# Mutating a nanobody against a peptidylprolyl isomerase

The starting design is a 113-residue nanobody that sets its CDR1 loop into an aromatic pocket of a peptidylprolyl isomerase, with CDR2 and CDR3 alongside.

Target: MKLTYILLICAFVAASAASDPKVKIGIKKRVENCTRKAKGGDLVHVHYRGALQDGTEFDSSYSRGTPFSFTLGARQVIKGWDQGILGMCEGEQRKLTIPPELGYGASGAGGGKIPPNAVLVFDTELVKIEPRSGSEEL

Starting nanobody: DVQLVESGGGLVQPGGSLRLSCAASESFSIMDLMAWYRQGPGEQRELVAVISSVGYTQYADSVKGRFTISRDNAKNMVYLLMSNLRPEDTAVYYCNRFEHGPWGQGTQVTVSS

Co-folded model of the target and the binder:
Amino acid sequence: MKLTYILLICAFVAASAASDPKVKIGIKKRVENCTRKAKGGDLVHVHYRGALQDGTEFDSSYSRGTPFSFTLGARQVIKGWDQGILGMCEGEQRKLTIPPELGYGASGAGGGKIPPNAVLVFDTELVKIEPRSGSEEL
Amino acid sequence: DVQLVESGGGLVQPGGSLRLSCAASESFSIMDLMAWYRQGPGEQRELVAVISSVGYTQYADSVKGRFTISRDNAKNMVYLLMSNLRPEDTAVYYCNRFEHGPWGQGTQVTVSS
């Protein structure tokens, strides 16, 4: 006579959609007494160095001698930049570690300089903020 | 510095189409934002369209639904397909990196019946 009931404990693993990809932000240089932080719609001027996770550099604004300019929060750059530059003070420096979902994804970029599904590492320096309303000027 | 040469302009009737081309003298940077601008008679130069290095596009409200910006990074080309052209689209069209100079000669687009 066997009366062995195995109680199946339903350990529900909650589907972890909570791990939506996020930019990892490291502050490299803080700015004391920051009175203006970069916000959506601002025209921002950023010096950067971009590298793969193994340290291979694929791009740099420093070698060109001029900052790269774009409208923040307007999807003019990869998603990881719109997230990672938001809230920077002028003169602040950040290290951005960008998962491929917030970078160039499965397609890669630059004729193979950025392979498919690459994690990107950017050193960024916010040189200047030009406040703008973002409407008719794009 | 990168040299940009615009071409493909001309005279066209209202409702017509044109495709503008922009040839770069060297490869675009991975981060380069490319843009088309235009300057009508007696007007300031205005931004028309922007394309990011990953193909995201943005347009001035006046051209949405009629113009399409594209780029071919392998050929160092940027394009502007203009459809359903109107007289107010008459301008010299310029290609450049977003918020950079210097400017090329541009290409004239004239929409006239």

Numbering runs sequentially along each chain and follows no antibody scheme. Binder M31 lies among target Y48, F68, V77, W81 and F122, flanked by binder I30 and L33. All structures and outcomes are computed rather than measured, with changes in binding read from how a structure prediction model scores each interface. Each round mutates the parent, the best design so far.

## Round 1: S29F and S52I

Problem: What happens when two small serines become larger and hydrophobic?

Solution: The result is a large predicted loss, and the parent stays. Binder S29 in CDR1 hydrogen-bonds to target D59 and R64, while S52 in CDR2 rests against target Q76. The variant cannot be placed reliably, so lost hydrogen bonds and crowding are only possible causes.

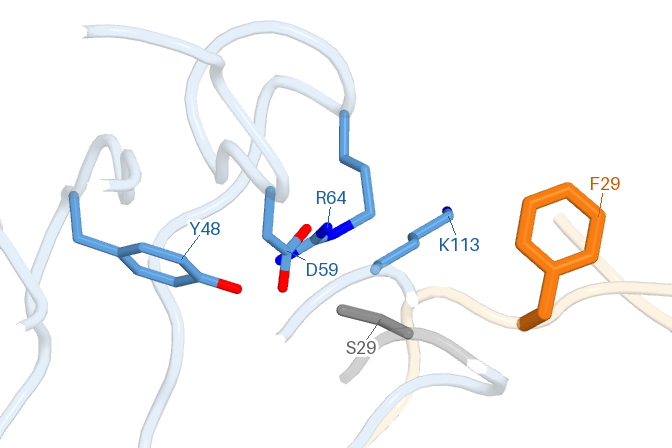
S29F overlaid on the parent's pose, with the old side chain gray, the new one orange, and target Y48, D59, R64 and K113 blue. Each close-up shows one of several predicted models, with close polar atoms joined by dashes; the description keeps to bonds found in a majority of the models.

## Round 2: V54Q and F98Y

Problem: How do an amide in CDR2 and a hydroxyl in CDR3 affect the design?

Solution: Predicted affinity increases, and both mutations are kept. Binder Q54 contacts target Y104, as valine does. Binder Y98 gives up phenylalanine's contact with target Q76, but stays against F70 and adds a hydrogen bond to T71. That bond may help, though its effect is not isolated.

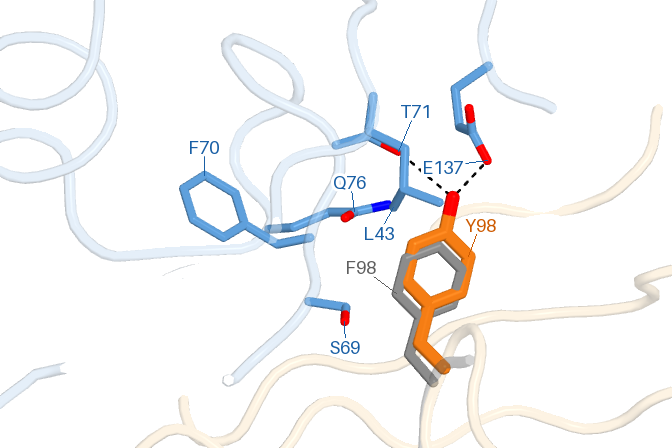
F98Y beside target F70, T71 and Q76.

## Round 3: I30R and Y56R

Problem: What do arginines in CDR1 and CDR2 do?

Solution: The variant is far inferior by the score and is dropped. Binder I30 nestles among target F58, Y104, G110, K113 and I114, and binder Y56 lies against target R75. No dependable pose emerges, but charge in a largely nonpolar site, or beside another arginine, is plausibly costly.

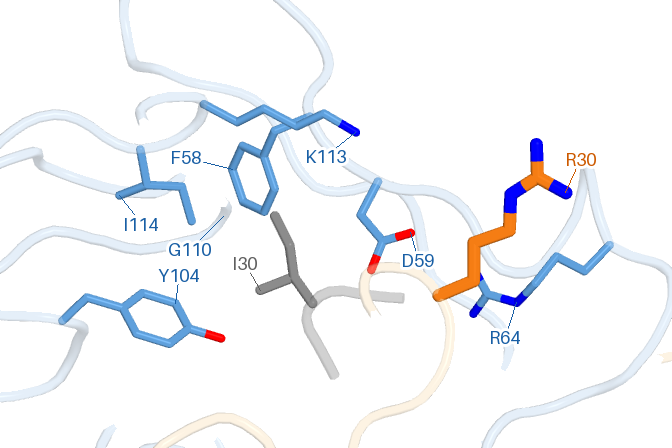
I30R overlaid on the parent's pose, near target F58, Y104 and I114.

## Round 4: M31F and Q54F

Problem: How do two phenylalanines fare beside the target's aromatic residues?

Solution: They are predicted to be strongly deleterious, so the parent stands. Its M31 touches target Y48, F68, V77 and W81, and its Q54 touches Y104. The variant's placement is uncertain. A rigid ring may fail to fit where flexible methionine does.

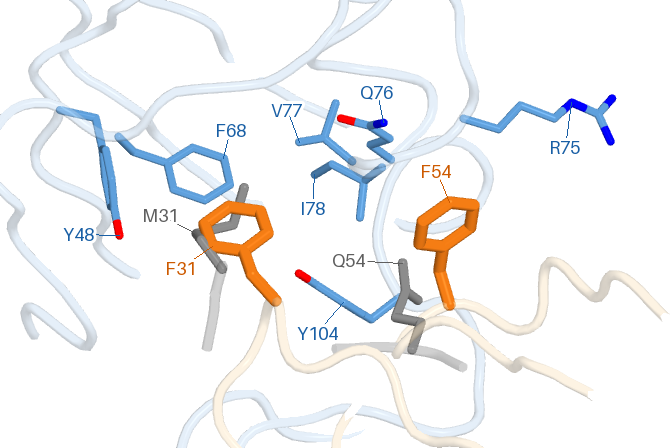
M31F and Q54F with target Y48, F68, V77 and Y104.

## Round 5: I30M and L33T

Problem: What follows from changing both flanks of binder M31?

Solution: Predicted affinity decreases sharply, and neither mutation is kept. The parent's I30 meets the target patch around F58, and its L33 covers target F68, F70 and Q76. Small, polar threonine may cover those rings poorly, and methionine lacks isoleucine's branched shape, but there is no trustworthy pose to check.

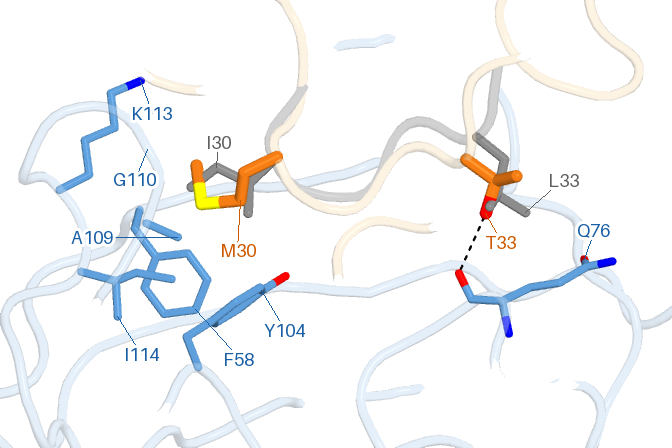
I30M and L33T with target F58, Q76, Y104 and I114.

## Round 6: Y56L and Y59F

Problem: What if two CDR2 tyrosines give way to nonpolar residues?

Solution: This variant is predicted to bind more weakly and is set aside. Binder Y56's contact with target R75 and binder Y59's faint one with target L138 disappear, and neither replacement finds a lasting partner. The pose shifts, and binder Q58 also loses target L138.

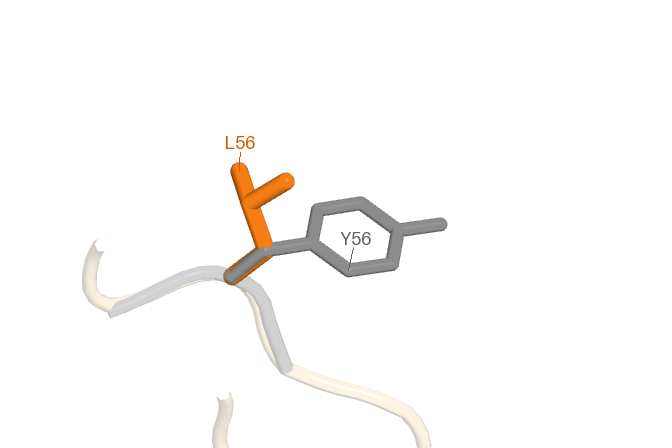
Y56L with the old binder overlaid on the new pose and no target residue near enough to draw.

## Round 7: Y56N and Y59S

Problem: What if those tyrosines become small and polar?

Solution: The pair is predicted to be neutral, leaving the parent in place. Binder N56 hydrogen-bonds to the backbone of target R75, perhaps compensating for the lost ring contact. Binder S59 grazes target L138 as tyrosine does, while binder Q58 loses touch with it.

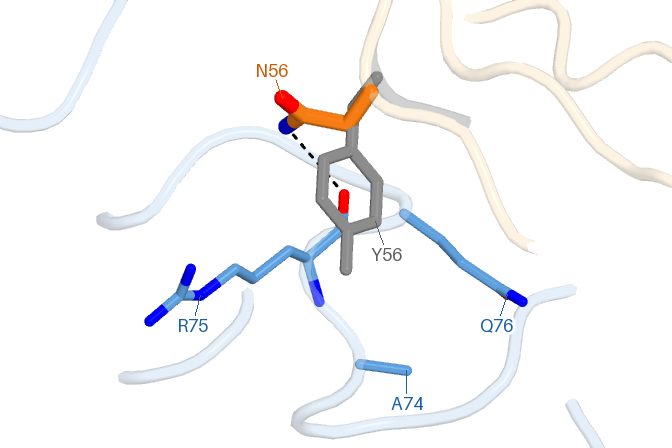
Y56N beside target A74, R75 and Q76.

## Round 8: M31V and E99W

Problem: How does a shorter pocket residue combine with a bulkier one in CDR3?

Solution: Together they give a predicted loss and are discarded. Binder V31 retains target Y48 and F68 but misses V77 and W81, suggesting an underfilled pocket. Binder W99 keeps target L43 and adds E137. Binder I30 trades target K113 for A109 and gains a backbone hydrogen bond to Y104.

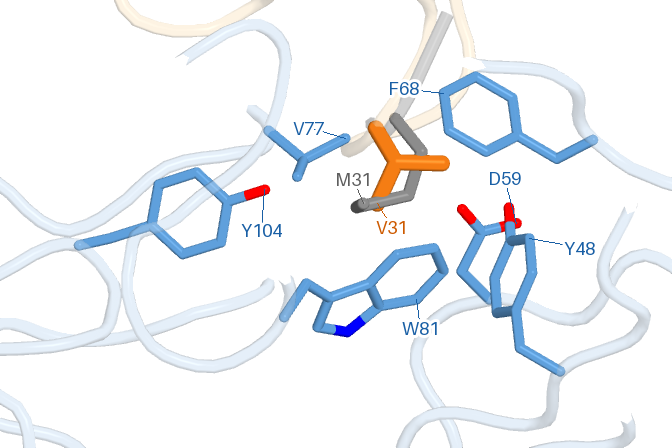
M31V among target Y48, F68, V77 and W81.

## Round 9: M31L and Y98R

Problem: What comes of leucine in the pocket and arginine in CDR3?

Solution: The design is predicted to bind much more weakly, so the parent remains. Binder L31 keeps target Y48 and W81 and adds F122, but loses F68 and V77. Binder R98 hydrogen-bonds to target S69, T71 and Q76, yet leaves F70 and approaches positively charged R132. Binder Q58 also loses its bond to target A74. Lost packing and repulsion may outweigh the new hydrogen bonds.

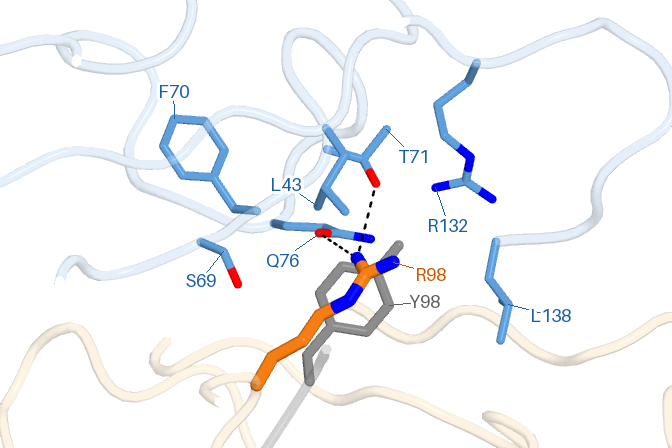
Y98R with target S69, F70, T71, Q76 and R132.

## Round 10: M31F and Y56F

Problem: How does phenylalanine at binder position 31 behave with a different companion?

Solution: There is again a large predicted loss, and nothing is carried forward. With no credible pose, the fate of binder M31's pocket contacts and binder Y56's contact with target R75 is unknown. Y56F removes only a hydroxyl, so suspicion falls on M31F, without proof.

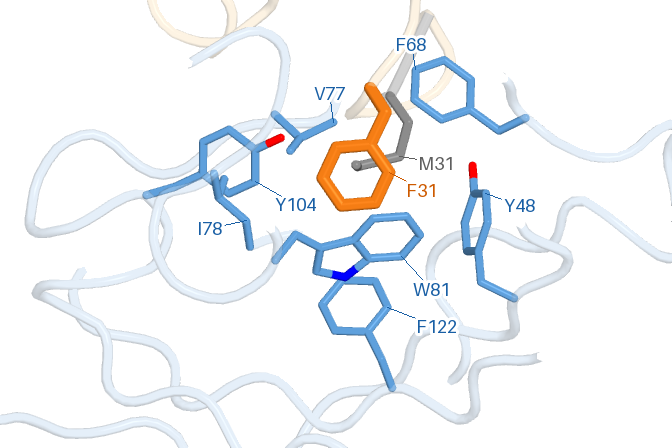
M31F among target Y48, F68, W81 and F122.

## Round 11: L33I and T57A

Problem: What is the effect of moving a branch in CDR1 and trimming a CDR2 side chain?

Solution: The variant is superior by the score and becomes the parent. Binder I33 meets target F68, F70 and Q76 just as leucine does, and binder position 57 has no persistent contact either way. Binder Q58 loses its hydrogen bond to target Q76. These contacts do not explain the gain.

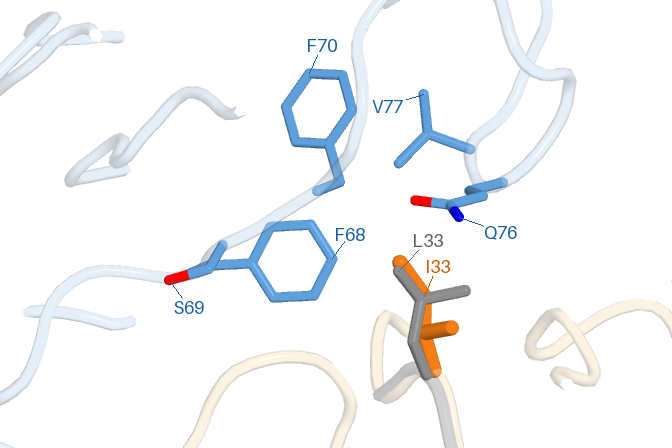
L33I against target F68, F70 and Q76.

## Round 12: Q54E and Q58I

Problem: What happens when one CDR2 glutamine turns acidic and another hydrophobic?

Solution: Predicted affinity decreases, and both glutamines stay. Binder E54 still contacts target Y104. Binder I58 exchanges a hydrogen bond to target A74's backbone for contact with L138, and binder Y56 gains a bond to target R75. Partly burying glutamate's charge may be costly, but the contacts leave the cause open.

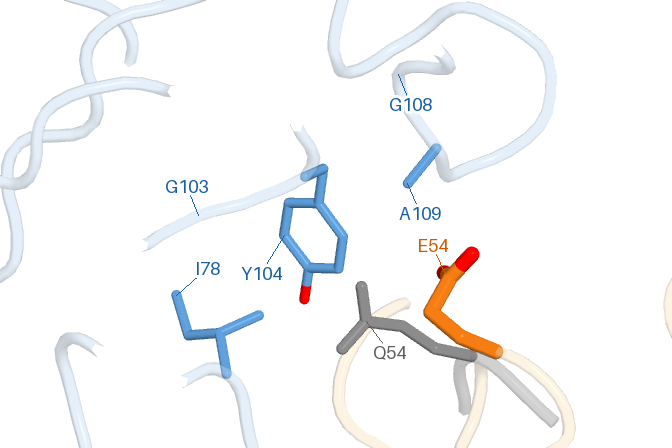
Q54E near target I78, G103 and Y104.

## Round 13: M31L and Y59F

Problem: How do these two conservative mutations perform together?

Solution: They are predicted to be deleterious and are not kept. Binder L31 holds target Y48, F68 and W81 but loses V77, while binder F59 skims target L138 like tyrosine. Binder I30 trades target K113 for D59 and A109, and binder Q54 adds target I78. A poorer pocket fit is a plausible reading.

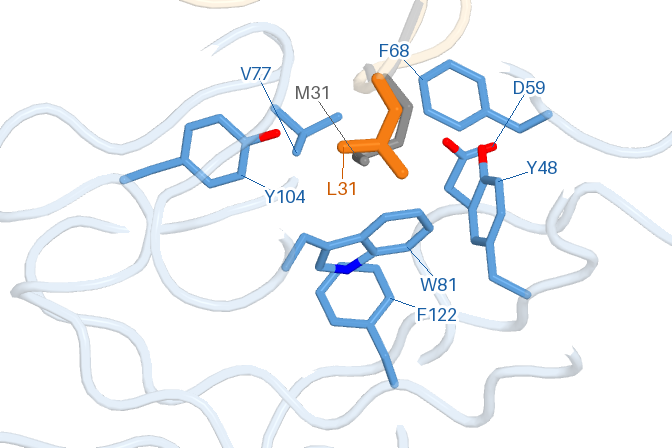
M31L among target Y48, F68, V77 and W81.

## Round 14: V50I and Q54R

Problem: What do two larger side chains in CDR2 bring?

Solution: The result is inferior by the score, and the parent is unchanged. Binder I50 firms up valine's marginal contacts with target Q76 and L138. Binder R54 keeps target Y104 and hydrogen-bonds to G103's backbone. However, binder I30 exchanges target Y104 and K113 for D59 and A109, so a disturbed CDR1 might offset the added contacts.

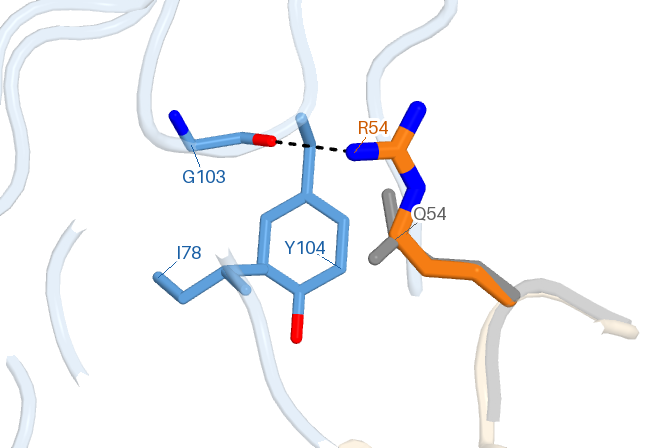
Q54R beside target I78, G103 and Y104.

## Round 15: I30V and Y59H

Problem: What follows from a smaller branched residue in CDR1 and histidine in CDR2?

Solution: The variant is predicted to bind more tightly, and both mutations are kept. Binder V30 retains target F58, Y104 and I114, swaps G110 and K113 for A109, and hydrogen-bonds through its backbone to Y104. Binder H59 still only brushes target L138, and binder Q58 loses its bond to target A74. Valine may seat the loop better, though the same backbone bond also appears in rounds 8 and 9.

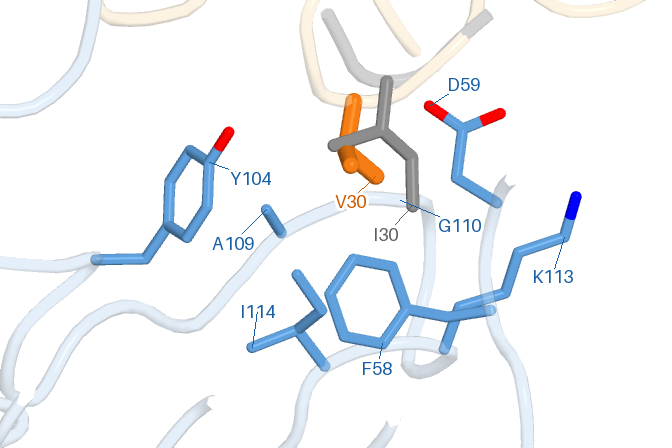
I30V among target F58, Y104, A109 and I114.

## The final design

The best design carries I30V, L33I, V54Q, T57A, Y59H and F98Y. It shows a large predicted gain over the start, and its interface is modelled with confidence.

Final nanobody: DVQLVESGGGLVQPGGSLRLSCAASESFSVMDIMAWYRQGPGEQRELVAVISSQGYAQHADSVKGRFTISRDNAKNMVYLLMSNLRPEDTAVYYCNRYEHGPWGQGTQVTVSS

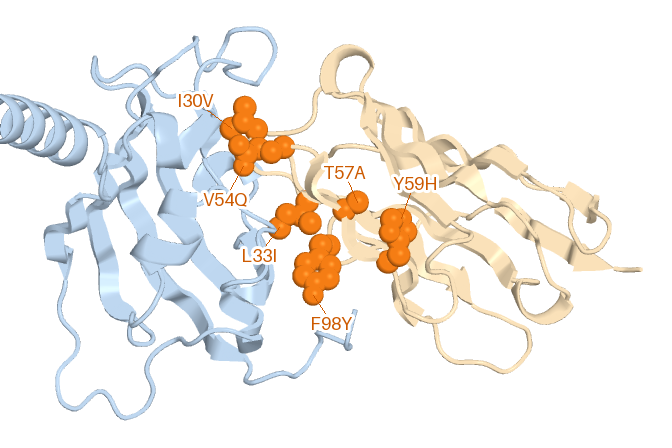
The final complex, with the target pale blue, the binder pale orange and side chains that differ from the start as orange spheres.

## What this target wants

Because the mutations come in pairs, preferences at single positions are inferences. The predictions favor a nonpolar, closely fitted CDR1: flexible methionine at 31 in the target pocket of Y48, F68, V77, W81 and F122, compact valine at 30 against target F58, Y104 and I114, and isoleucine at 33 over target F68 and F70.

Around this core they favor uncharged hydrogen-bonding side chains: binder S29 for target D59, binder Q54 by target G103 and Y104, and binder Y98 spanning target F70 and T71. Binder position 56 appears to accept tyrosine or asparagine, both of which engage target R75.

The predictions disfavor every variant that replaces binder M31, as well as those placing arginine at binder 30, 54, 56 or 98, glutamate at 54, threonine at 33 with methionine at 30, or bulky hydrophobic groups at 29 and 52.